Designing a nanobody against dTTP/UTP pyrophosphatase

The surface this nanobody covered was rich in arginine. It ran along a helix and onto a neighbouring strand, with small alanines and glycines lying between the long, positively charged side chains. It belonged to our target, a dTTP/UTP pyrophosphatase from the FCB group of bacteria.

Target sequence: MKKLILASASPRRSDLLRLLGLSFDVVPSHVSETLDRSIPPADYVREISGRKARAVAGRFNREIVIGADTVVVLDGDIMEKPGGADEAIHMLSRLSGKVHRVYTGLTLIDSGTGRALRDVAVTDVAMRPLTPEEIQLYVQSGEPMDKAGAYAVQGRAAAFVQSISGCFYNVVGLPISLFCSLLERLAGQSSLVYAAGHRED

Starting nanobody sequence: EVQLVESGGGVVQPGGSLRLSCAASGFTLSNDEQYWYRQAAGIERELIASIYRHGAAEYVDSVKGRFTISRDNSENTMYLQMNSLRAEDTGLYYCATFYDDPDEEKFVWGQGTLVTVSS

A model of the two together, with the target as the first chain:
């Protein structure tokens, strides 16, 4: 049973993999996330997740490498992590009272065979109307600064989210059901068996 | 039978230049992502240069401004131009590509070519 490597420094993705009972190492990719934002969001996250996974996969030869990329999309515009507090306020002001989409691209690579699987999850999130005071207080907390779209659904911004249509864990940072599907197709084993740490000596 | 074969490694003095080649067979280099890795003795293999679809290139800080990744689709070959070489650039250099055929996605490796920078 091949070892898992998460090519992401995101604590939320690590927590979600631990939720499944999986063992893995974290090896951040350090790739640039610069793409033309005019390309469709699904293609954007698919490409970036692929770059992250491939950069790390090339360093190994016996592991399954997991790359992921998440963006928030409103009216066709891709929102990544804010560059500062002013940008976070602007992003939240735009999201206020609207339905936006969360896209996550996933890429899994078997570094031994080179086989790769990629897919994208999409989740709709309705945000209630926010006052300028609520936005400013939330940004002052520092919580939005490392999050796409300037908010964390598991944190204080839980009070902002009115409804979710699709995978909730996608909004957190990793679409768990899609991830398990890709892992099973690549590894040839159920994700539950993988999590049990099954030994076949 | 998708293969990559590196060449152009050798011994060079500090401050010198080398051009590494990576020839592809069994597929056509056109829209594939291309990578160069290096492995120095006692160190984990590291990614040093990438060229993506549409030609954008990326480099780690230690080689930025000195190394250039490129490809020539008419020769079905990718290159790493290495200038201003330093002793710490000594290592085994590997090329790789992401083969994105409609029926199969696969990461393909070369065997490596040795670069030695010594006076």
């Amino acid at each position: 049973m091949k070892k898992l490597i998460l090519a992401s420094a995101s604590p939320r993705r690590s927590d979600l993999l631990r939720l499944l009972g999986l063992s893995f190492d974290v090896v951040p990719s350090h790739v640039s996330e610069t793409l033309d934002r005019s390309i469709p969001p699904a293609d954007y996250v698919r490409e970036i997740s692929g770059r992250k996974a491939r950069a790390v996969a090339g360093r190994f030869n016996r592991e399954i490498v997991i790359g992921a990329d998440t963006v928030v999309v409103l009216d066709g515009d891709i929102m990544e992590k804010p560059g500062g507090a002013d940008e976070a306020i602007h992003m939240l002001s735009r999201l206020s009272g609207k339905v936006h989409r969360v896209y996550t691209g996933l890429t899994l690579i078997d570094s031994g065979t080179g086989r790769a699987l990629r897919d994208v999850a999409v989740t709709d999130v309705a945000m209630r109307p926010l006052t300028p005071e609520e936005i400013q207080l939330y940004v002052q907390s520092g919580e939005p600064m490392d999050k796409a779209g300037a908010y964390a659904v598991q944190g204080r911004a839980a009070a902002f989210v009115q409804s979710i249509s699709g995978c909730f864990y996608n909004v957190v940072g990793l679409p768990i059901s899609l991830f398990c599907s890709l892992l099973e197709r690549l590894a040839g084993q159920s994700s539950l068996v993988y999590a049990a740490g099954h030994r076949e000596d | 039978e998708v293969q990559l074969v590196e060449s152009g490694g050798g011994v060079v003095q500090p401050g010198g230049s080398l051009r590494l080649s990576c020839a592809a067979s069994g597929f056509t280099l056109s829209n594939d992502e291309q990578y160069w890795y290096r492995q120095a003795a006692g160190i984990e293999r590291e990614l040093i240069a990438s060229i993506y679809r549409h030609g954008a290139a990326e480099y780690v800080d230690s080689v930025k401004g000195r190394f250039t990744i490129s490809r020539d689709n008419s020769e079905n070959t990718m290159y790493l131009q290495m200038n201003s070489l330093r002793a710490e650039d000594t290592g085994l250099y590997y090329c790789a590509t992401f083969y994105d055929d409609p029926d199969e996605e696969k990461f393909v490796w070369g065997q490596g070519t040795l670069v030695t920078v010594s006076s």

All the structures and outcomes here were predicted by computer, and none was measured. Numbering is sequential along each chain and follows no antibody scheme. At each step, a script edited the best design so far.

The first step was Tyr52Thr, in the binder's CDR2 loop, where the tyrosine rested against target Arg51. Predicted affinity decreased sharply. No reliable pose emerged, but threonine may have been too short to reach the arginine.

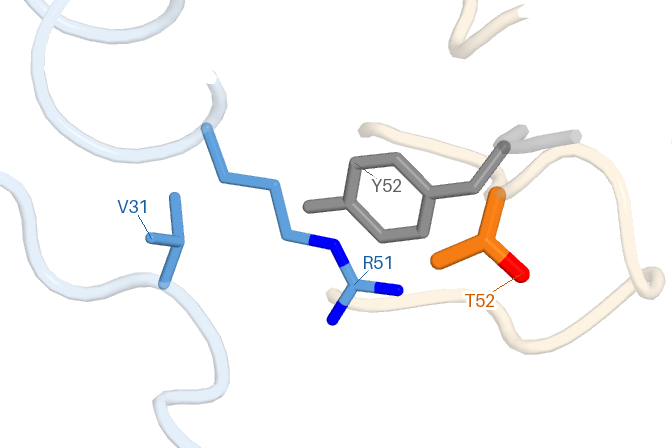
Tyr52Thr beside target Val31 and Arg51, with the old side chain gray, the new one orange and target residues blue. Dashes in these pictures mark polar contacts in a single prediction; only those that persist from model to model count as bonds in the text.

Back on the starting design, the next step combined Glu33Asp in CDR1 with Glu105Gln in CDR3. Glu33 formed a salt bridge with target Arg54, close to the like charge of target Glu47. Glu105 bridged to target Arg118 and paired its backbone with target Ala116. The predicted effect was strongly negative, and the binder's placement became uncertain. Losing a negative charge among arginines could have hurt, though the two edits were not separated.

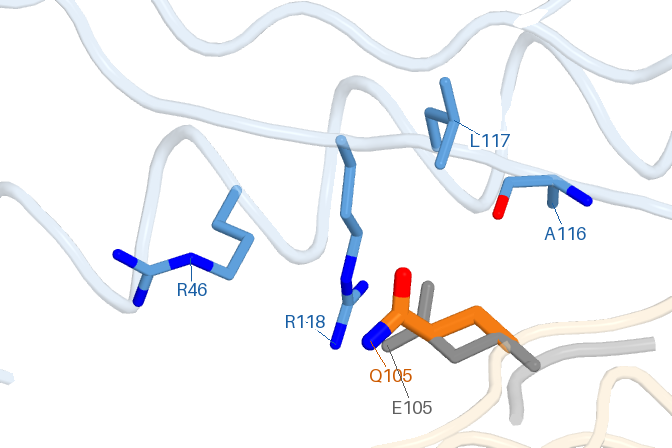
Glu105Gln with target Arg46, Ala116, Leu117 and Arg118.

Phe98Asp replaced a CDR3 ring that lay against target Arg54, Ala116 and Arg118. This variant was expected to be a much weaker binder, and it had no trustworthy pose. An acid might seem a natural partner for arginines, but their side chains also offer hydrocarbon stems, and this position probably needed nonpolar contact.

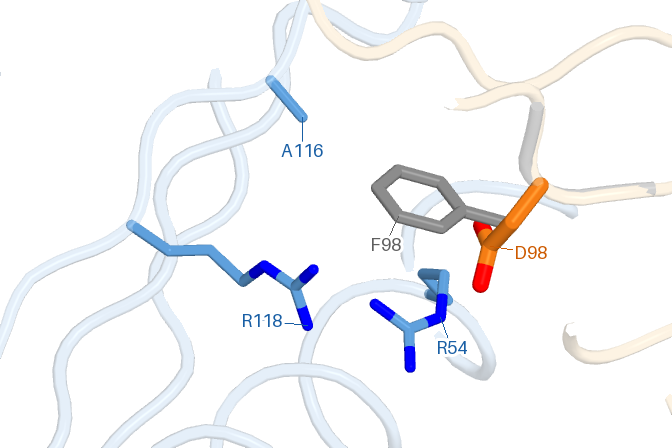
Phe98Asp laid onto the earlier design's pose, with target Arg54, Ala116 and Arg118.

Tyr52Arg then put a long, charged side chain in place of the ring touching target Arg51. There was a large decrease in predicted affinity. With the complex unresolved, we can only infer that another positive charge sat badly beside that arginine.

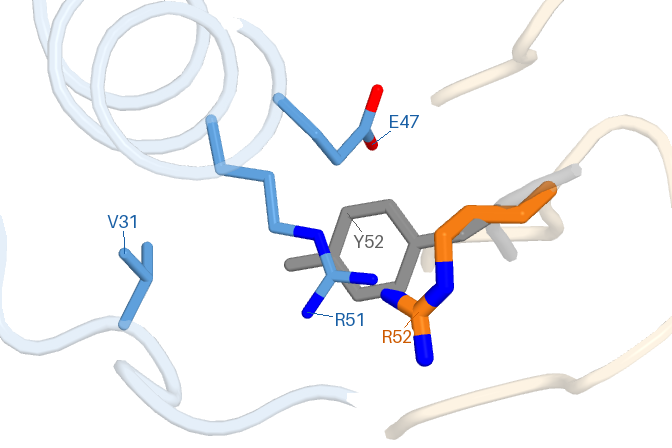
Tyr52Arg with target Val31, Glu47 and Arg51.

Phe98Gln offered a neutral, polar substitute for the ring contacting target Arg54, Ala116 and Arg118. The predicted effect was again strongly negative, with no dependable binding geometry. Charge alone therefore seemed not to explain the aspartate result, since both replacements had put a polar group at a nonpolar contact.

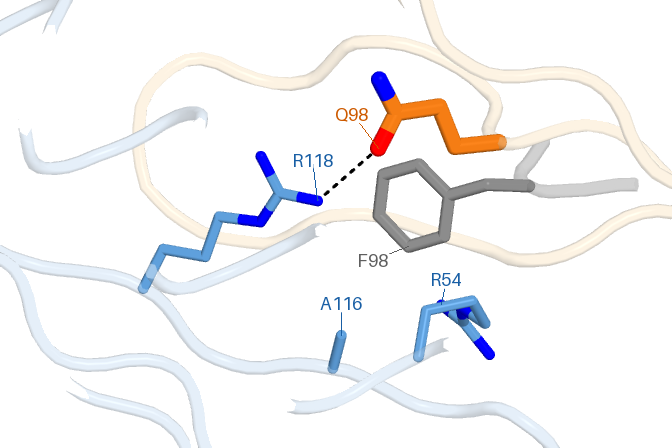
Phe98Gln with target Arg54, Ala116 and Arg118.

Further along CDR3, Lys106Thr changed a residue that leaned on target Gly114. Predicted affinity decreased steeply, and the binder could not be placed with confidence. Threonine branches close to the backbone, so it may have disturbed the backbone hydrogen bonds that both neighbours made to the target.

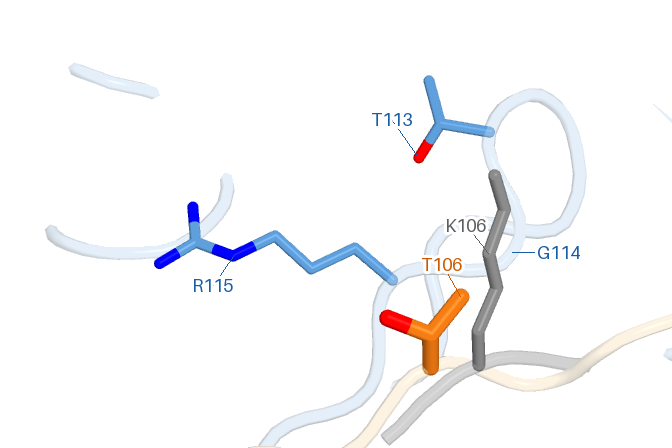
Lys106Thr with target Thr113, Gly114 and Arg115.

Tyr52Phe removed only the hydroxyl from the ring against target Arg51. The result was expected to be a far weaker binder, and its pose was uncertain. Together, the replacements here suggested that both ring and hydroxyl mattered, although the starting contacts showed no role for the hydroxyl.

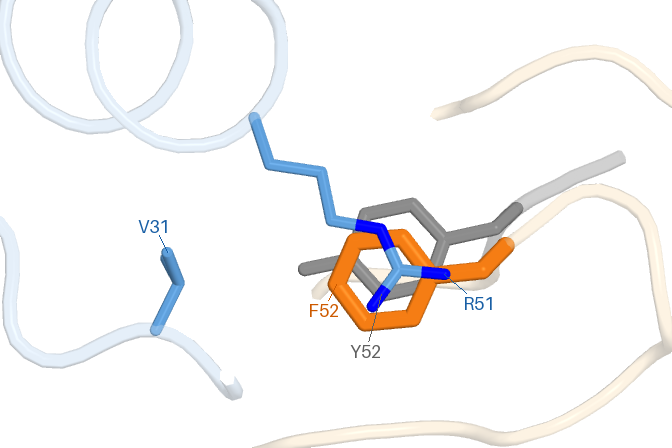
Tyr52Phe with target Val31 and Arg51.

Lys106Asn exchanged the lysine at target Gly114 for a small amide. Its predicted effect was strongly negative, and no clear pose remained. Threonine's branching could not explain this one. Both replacements were short and polar, so perhaps the useful part of lysine was its hydrocarbon stretch.

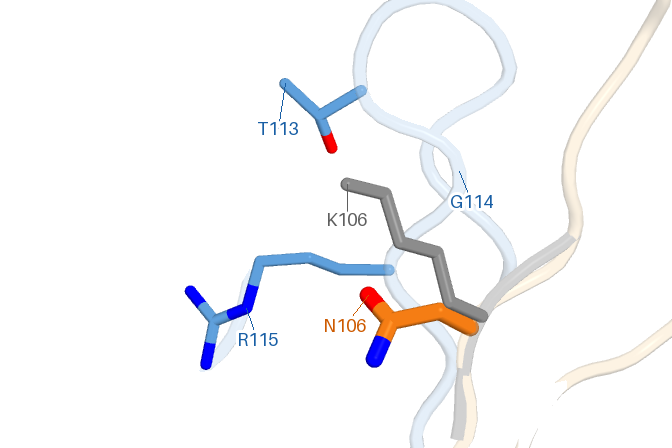
Lys106Asn with target Thr113, Gly114 and Arg115.

Next came Glu105Thr, at the residue that held target Arg118 by charge and target Ala116 by backbone. Predicted affinity decreased greatly. No new contacts could be trusted, but threonine cannot form a salt bridge, which was the likely cost.

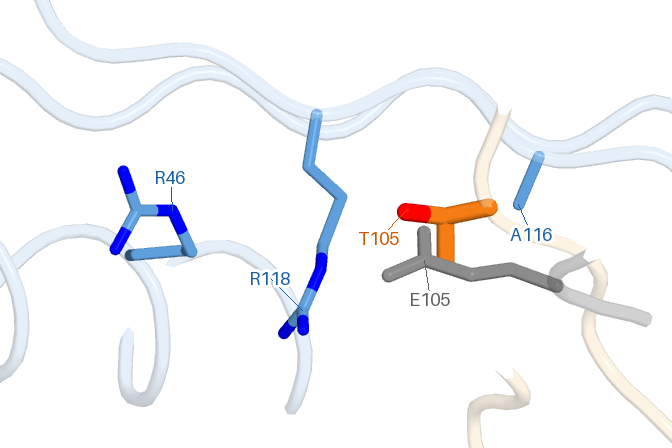
Glu105Thr with target Arg46, Ala116 and Arg118.

Glu58Leu and Glu105Ile made two acidic positions hydrophobic. Glu58, in CDR2, hydrogen bonded to the side chain and backbone of target Ser32, while Glu105 engaged target Ala116 and Arg118. The pair was expected to give a much weaker binder, with no settled pose. The blame could not be divided, though every variant lacking the charge at binder position 105 had fared badly.

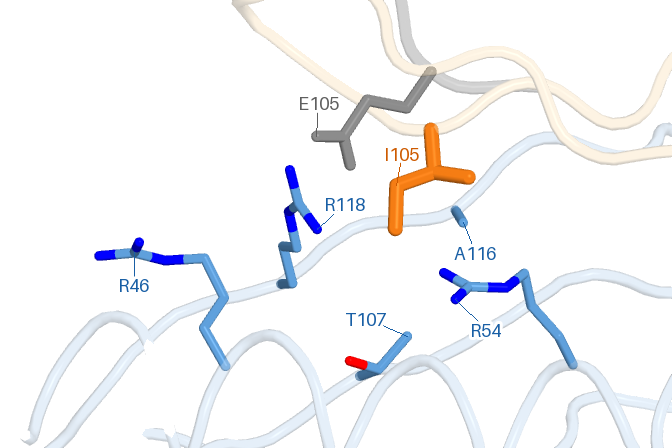
Glu105Ile with target Arg46, Arg54, Thr107, Ala116 and Arg118.

Asp101Leu, still on the starting design, altered a CDR3 residue with no lasting contact to the target. Predicted affinity increased, and this became the best design so far. The leucine made no steady contact either, but its surroundings shifted. Binder Glu105 gained a salt bridge to target Arg54, and binder Phe107 reached target Ala57. Meanwhile, binder Tyr35 lost its hydrogen bond to Arg54, and binder Phe98 left target Ala116 and Arg118. The edit may have acted indirectly, through the shape of the loop.

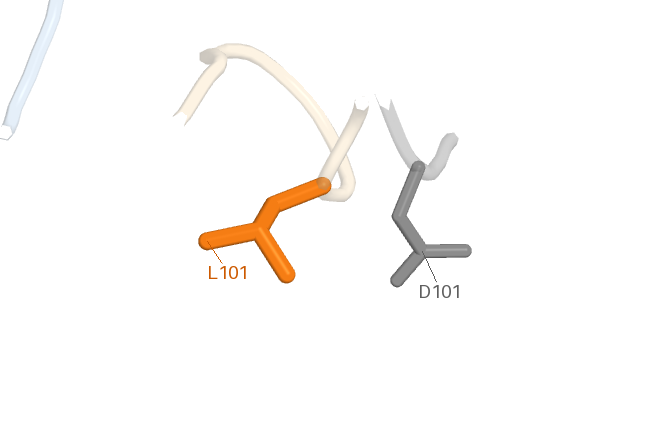
Asp101Leu, with no target residue close enough to draw.

On that background, Phe98Val replaced a ring that now touched only target Arg54. The predicted effect was positive, and the edit was kept. Valine preserved the contact, and binder Tyr35 regained its hydrogen bond to Arg54. A smaller nonpolar side chain apparently sufficed, although the polar ones had been tried before Leu101 was present.

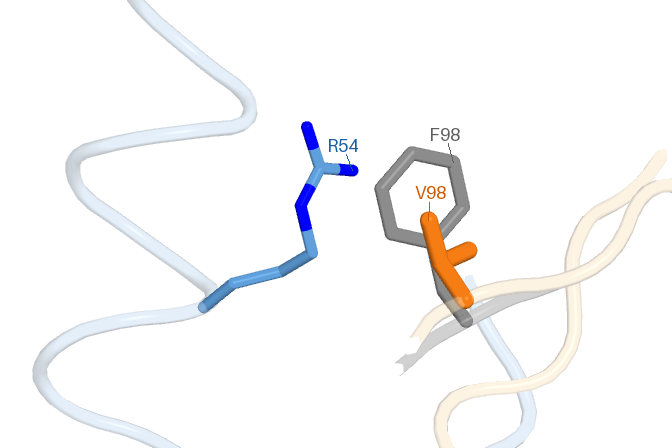
Phe98Val with target Arg54.

The following step paired Glu33Asp with Lys106Leu. Glu33 by now bridged to both target Arg51 and Arg54, and Lys106 still met target Gly114. This variant was expected to be a stronger binder, and both edits were carried forward. Asp33 kept only the Arg54 bridge and stayed near target Glu47, Leu106 held on to Gly114, and binder Tyr35 again lost its hydrogen bond. Leucine fitted the idea that position 106 needed hydrocarbon bulk, but neither edit could be credited alone.

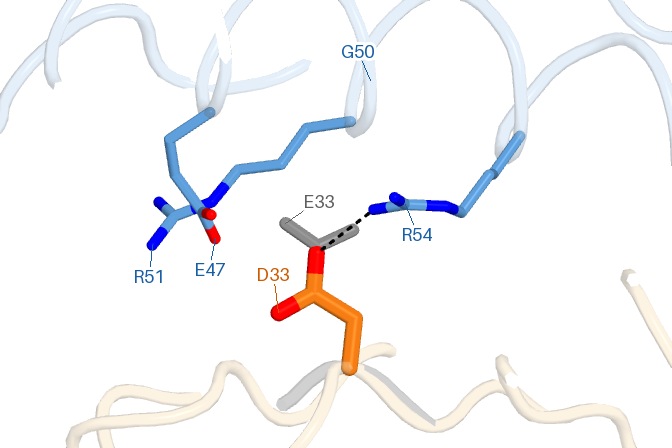
Glu33Asp with target Glu47, Gly50, Arg51 and Arg54.

Ala56Thr enlarged a CDR2 residue that had no consistent partner on the target. Predicted affinity was essentially unchanged, so alanine stayed. Threonine found no partner either, which probably explained the indifference.

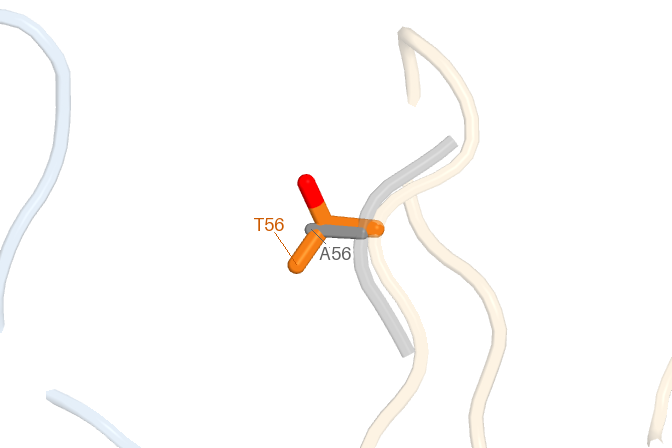
Ala56Thr, with no target residue near enough to show.

In CDR1, Tyr35Asp swapped a ring lying against target Arg54 for an acid. The predicted effect was strongly negative, and the edit was dropped. Aspartate did form a salt bridge with Arg54, and binder Asp33 pressed against that arginine too. However, binder Glu105 lost its own bridge there, while framework Tyr37 lost its contact with target Arg59 and framework Arg45 its backbone hydrogen bond to it. The new charge pair seemingly could not replace the ring's support for the wider interface.

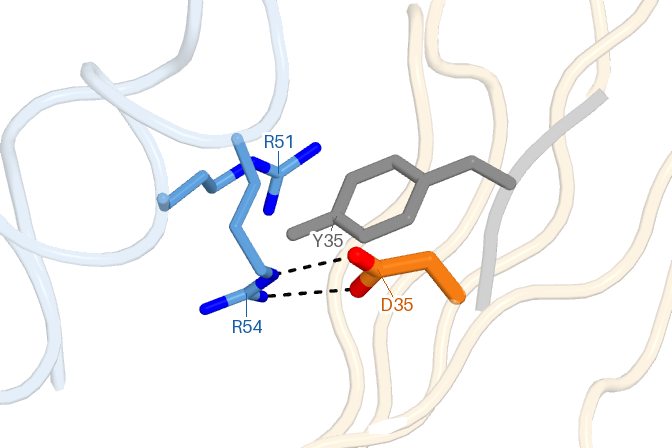
Tyr35Asp with target Arg51 and Arg54.

Glu58Tyr and Phe107Gln came together. Glu58 hydrogen bonded to the backbone of target Ser32. Phe107, in CDR3, nestled among target Arg54, Ala57, Gly58, Ile109 and Gly114. Predicted affinity decreased sharply, and neither edit was kept. Tyr58 touched target Val31 and Ser32 without the hydrogen bond. Gln107 retained the backbone bond to Gly114 and hydrogen bonded to Arg54, but lost Ala57, Gly58 and Ile109. Despite some gains elsewhere, binder Asp33 lost its salt bridge and the hold on target Arg59 loosened. Uncovering the nonpolar patch was a plausible cause, though either edit could have contributed.

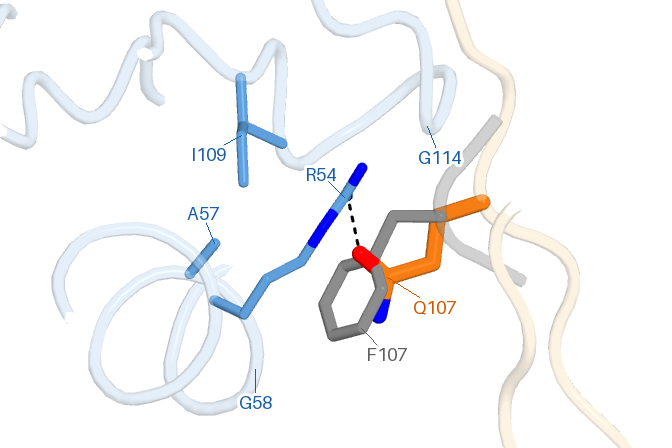
Phe107Gln with target Arg54, Ala57, Gly58, Ile109 and Gly114.

Arg53Lys changed a CDR2 residue that only grazed target Glu47. The predicted effect was neutral, and arginine stayed. Lysine settled against Glu47 and formed a salt bridge, whose benefit may have been offset by the cost of taking both charges out of water.

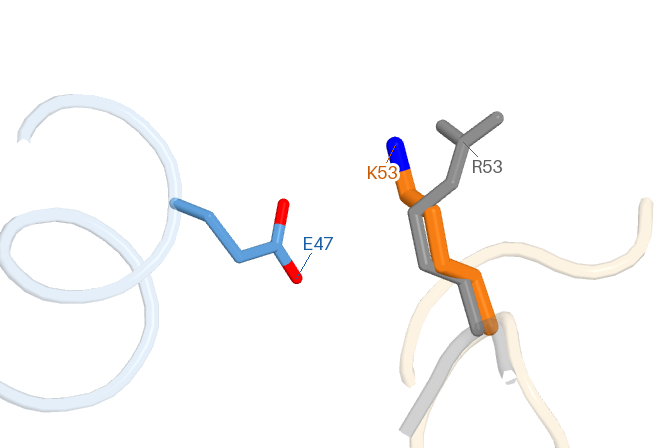
Arg53Lys with target Glu47.

The best design overall thus carried Glu33Asp, Phe98Val, Asp101Leu and Lys106Leu. It was expected to be a much stronger binder than the starting nanobody, and its interface was predicted with confidence.

Final sequence: EVQLVESGGGVVQPGGSLRLSCAASGFTLSNDDQYWYRQAAGIERELIASIYRHGAAEYVDSVKGRFTISRDNSENTMYLQMNSLRAEDTGLYYCATVYDLPDEELFVWGQGTLVTVSS

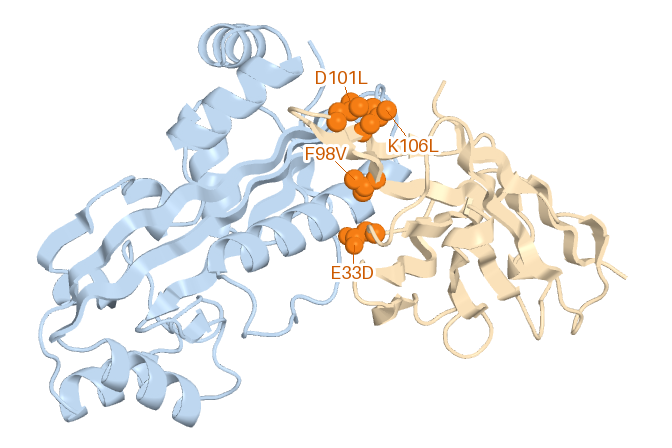
The whole final complex, with the target pale blue, the binder pale orange and side chains that differ from the start as orange spheres.

So what did this target want? The predictions favored a binder that surrounded target Arg54 with both charge and packing: acids at binder positions 33 and 105, rings at 35 and 107, and a nonpolar residue at 98. Binder Glu105 also reached target Arg118, and the backbones of 105 and 107 paired with the target's strand. Around that core, the favored binder had tyrosine at 52 against target Arg51, glutamate at 58 beside target Ser32, leucines at 101 and 106, and framework contacts with target Arg59.

The predictions argued against replacing binder Tyr52, removing the charge at 105, or placing short polar residues at 98 or 106. Even on this arginine-rich surface, they favored keeping nonpolar packing at 35 and 98 over adding another acid.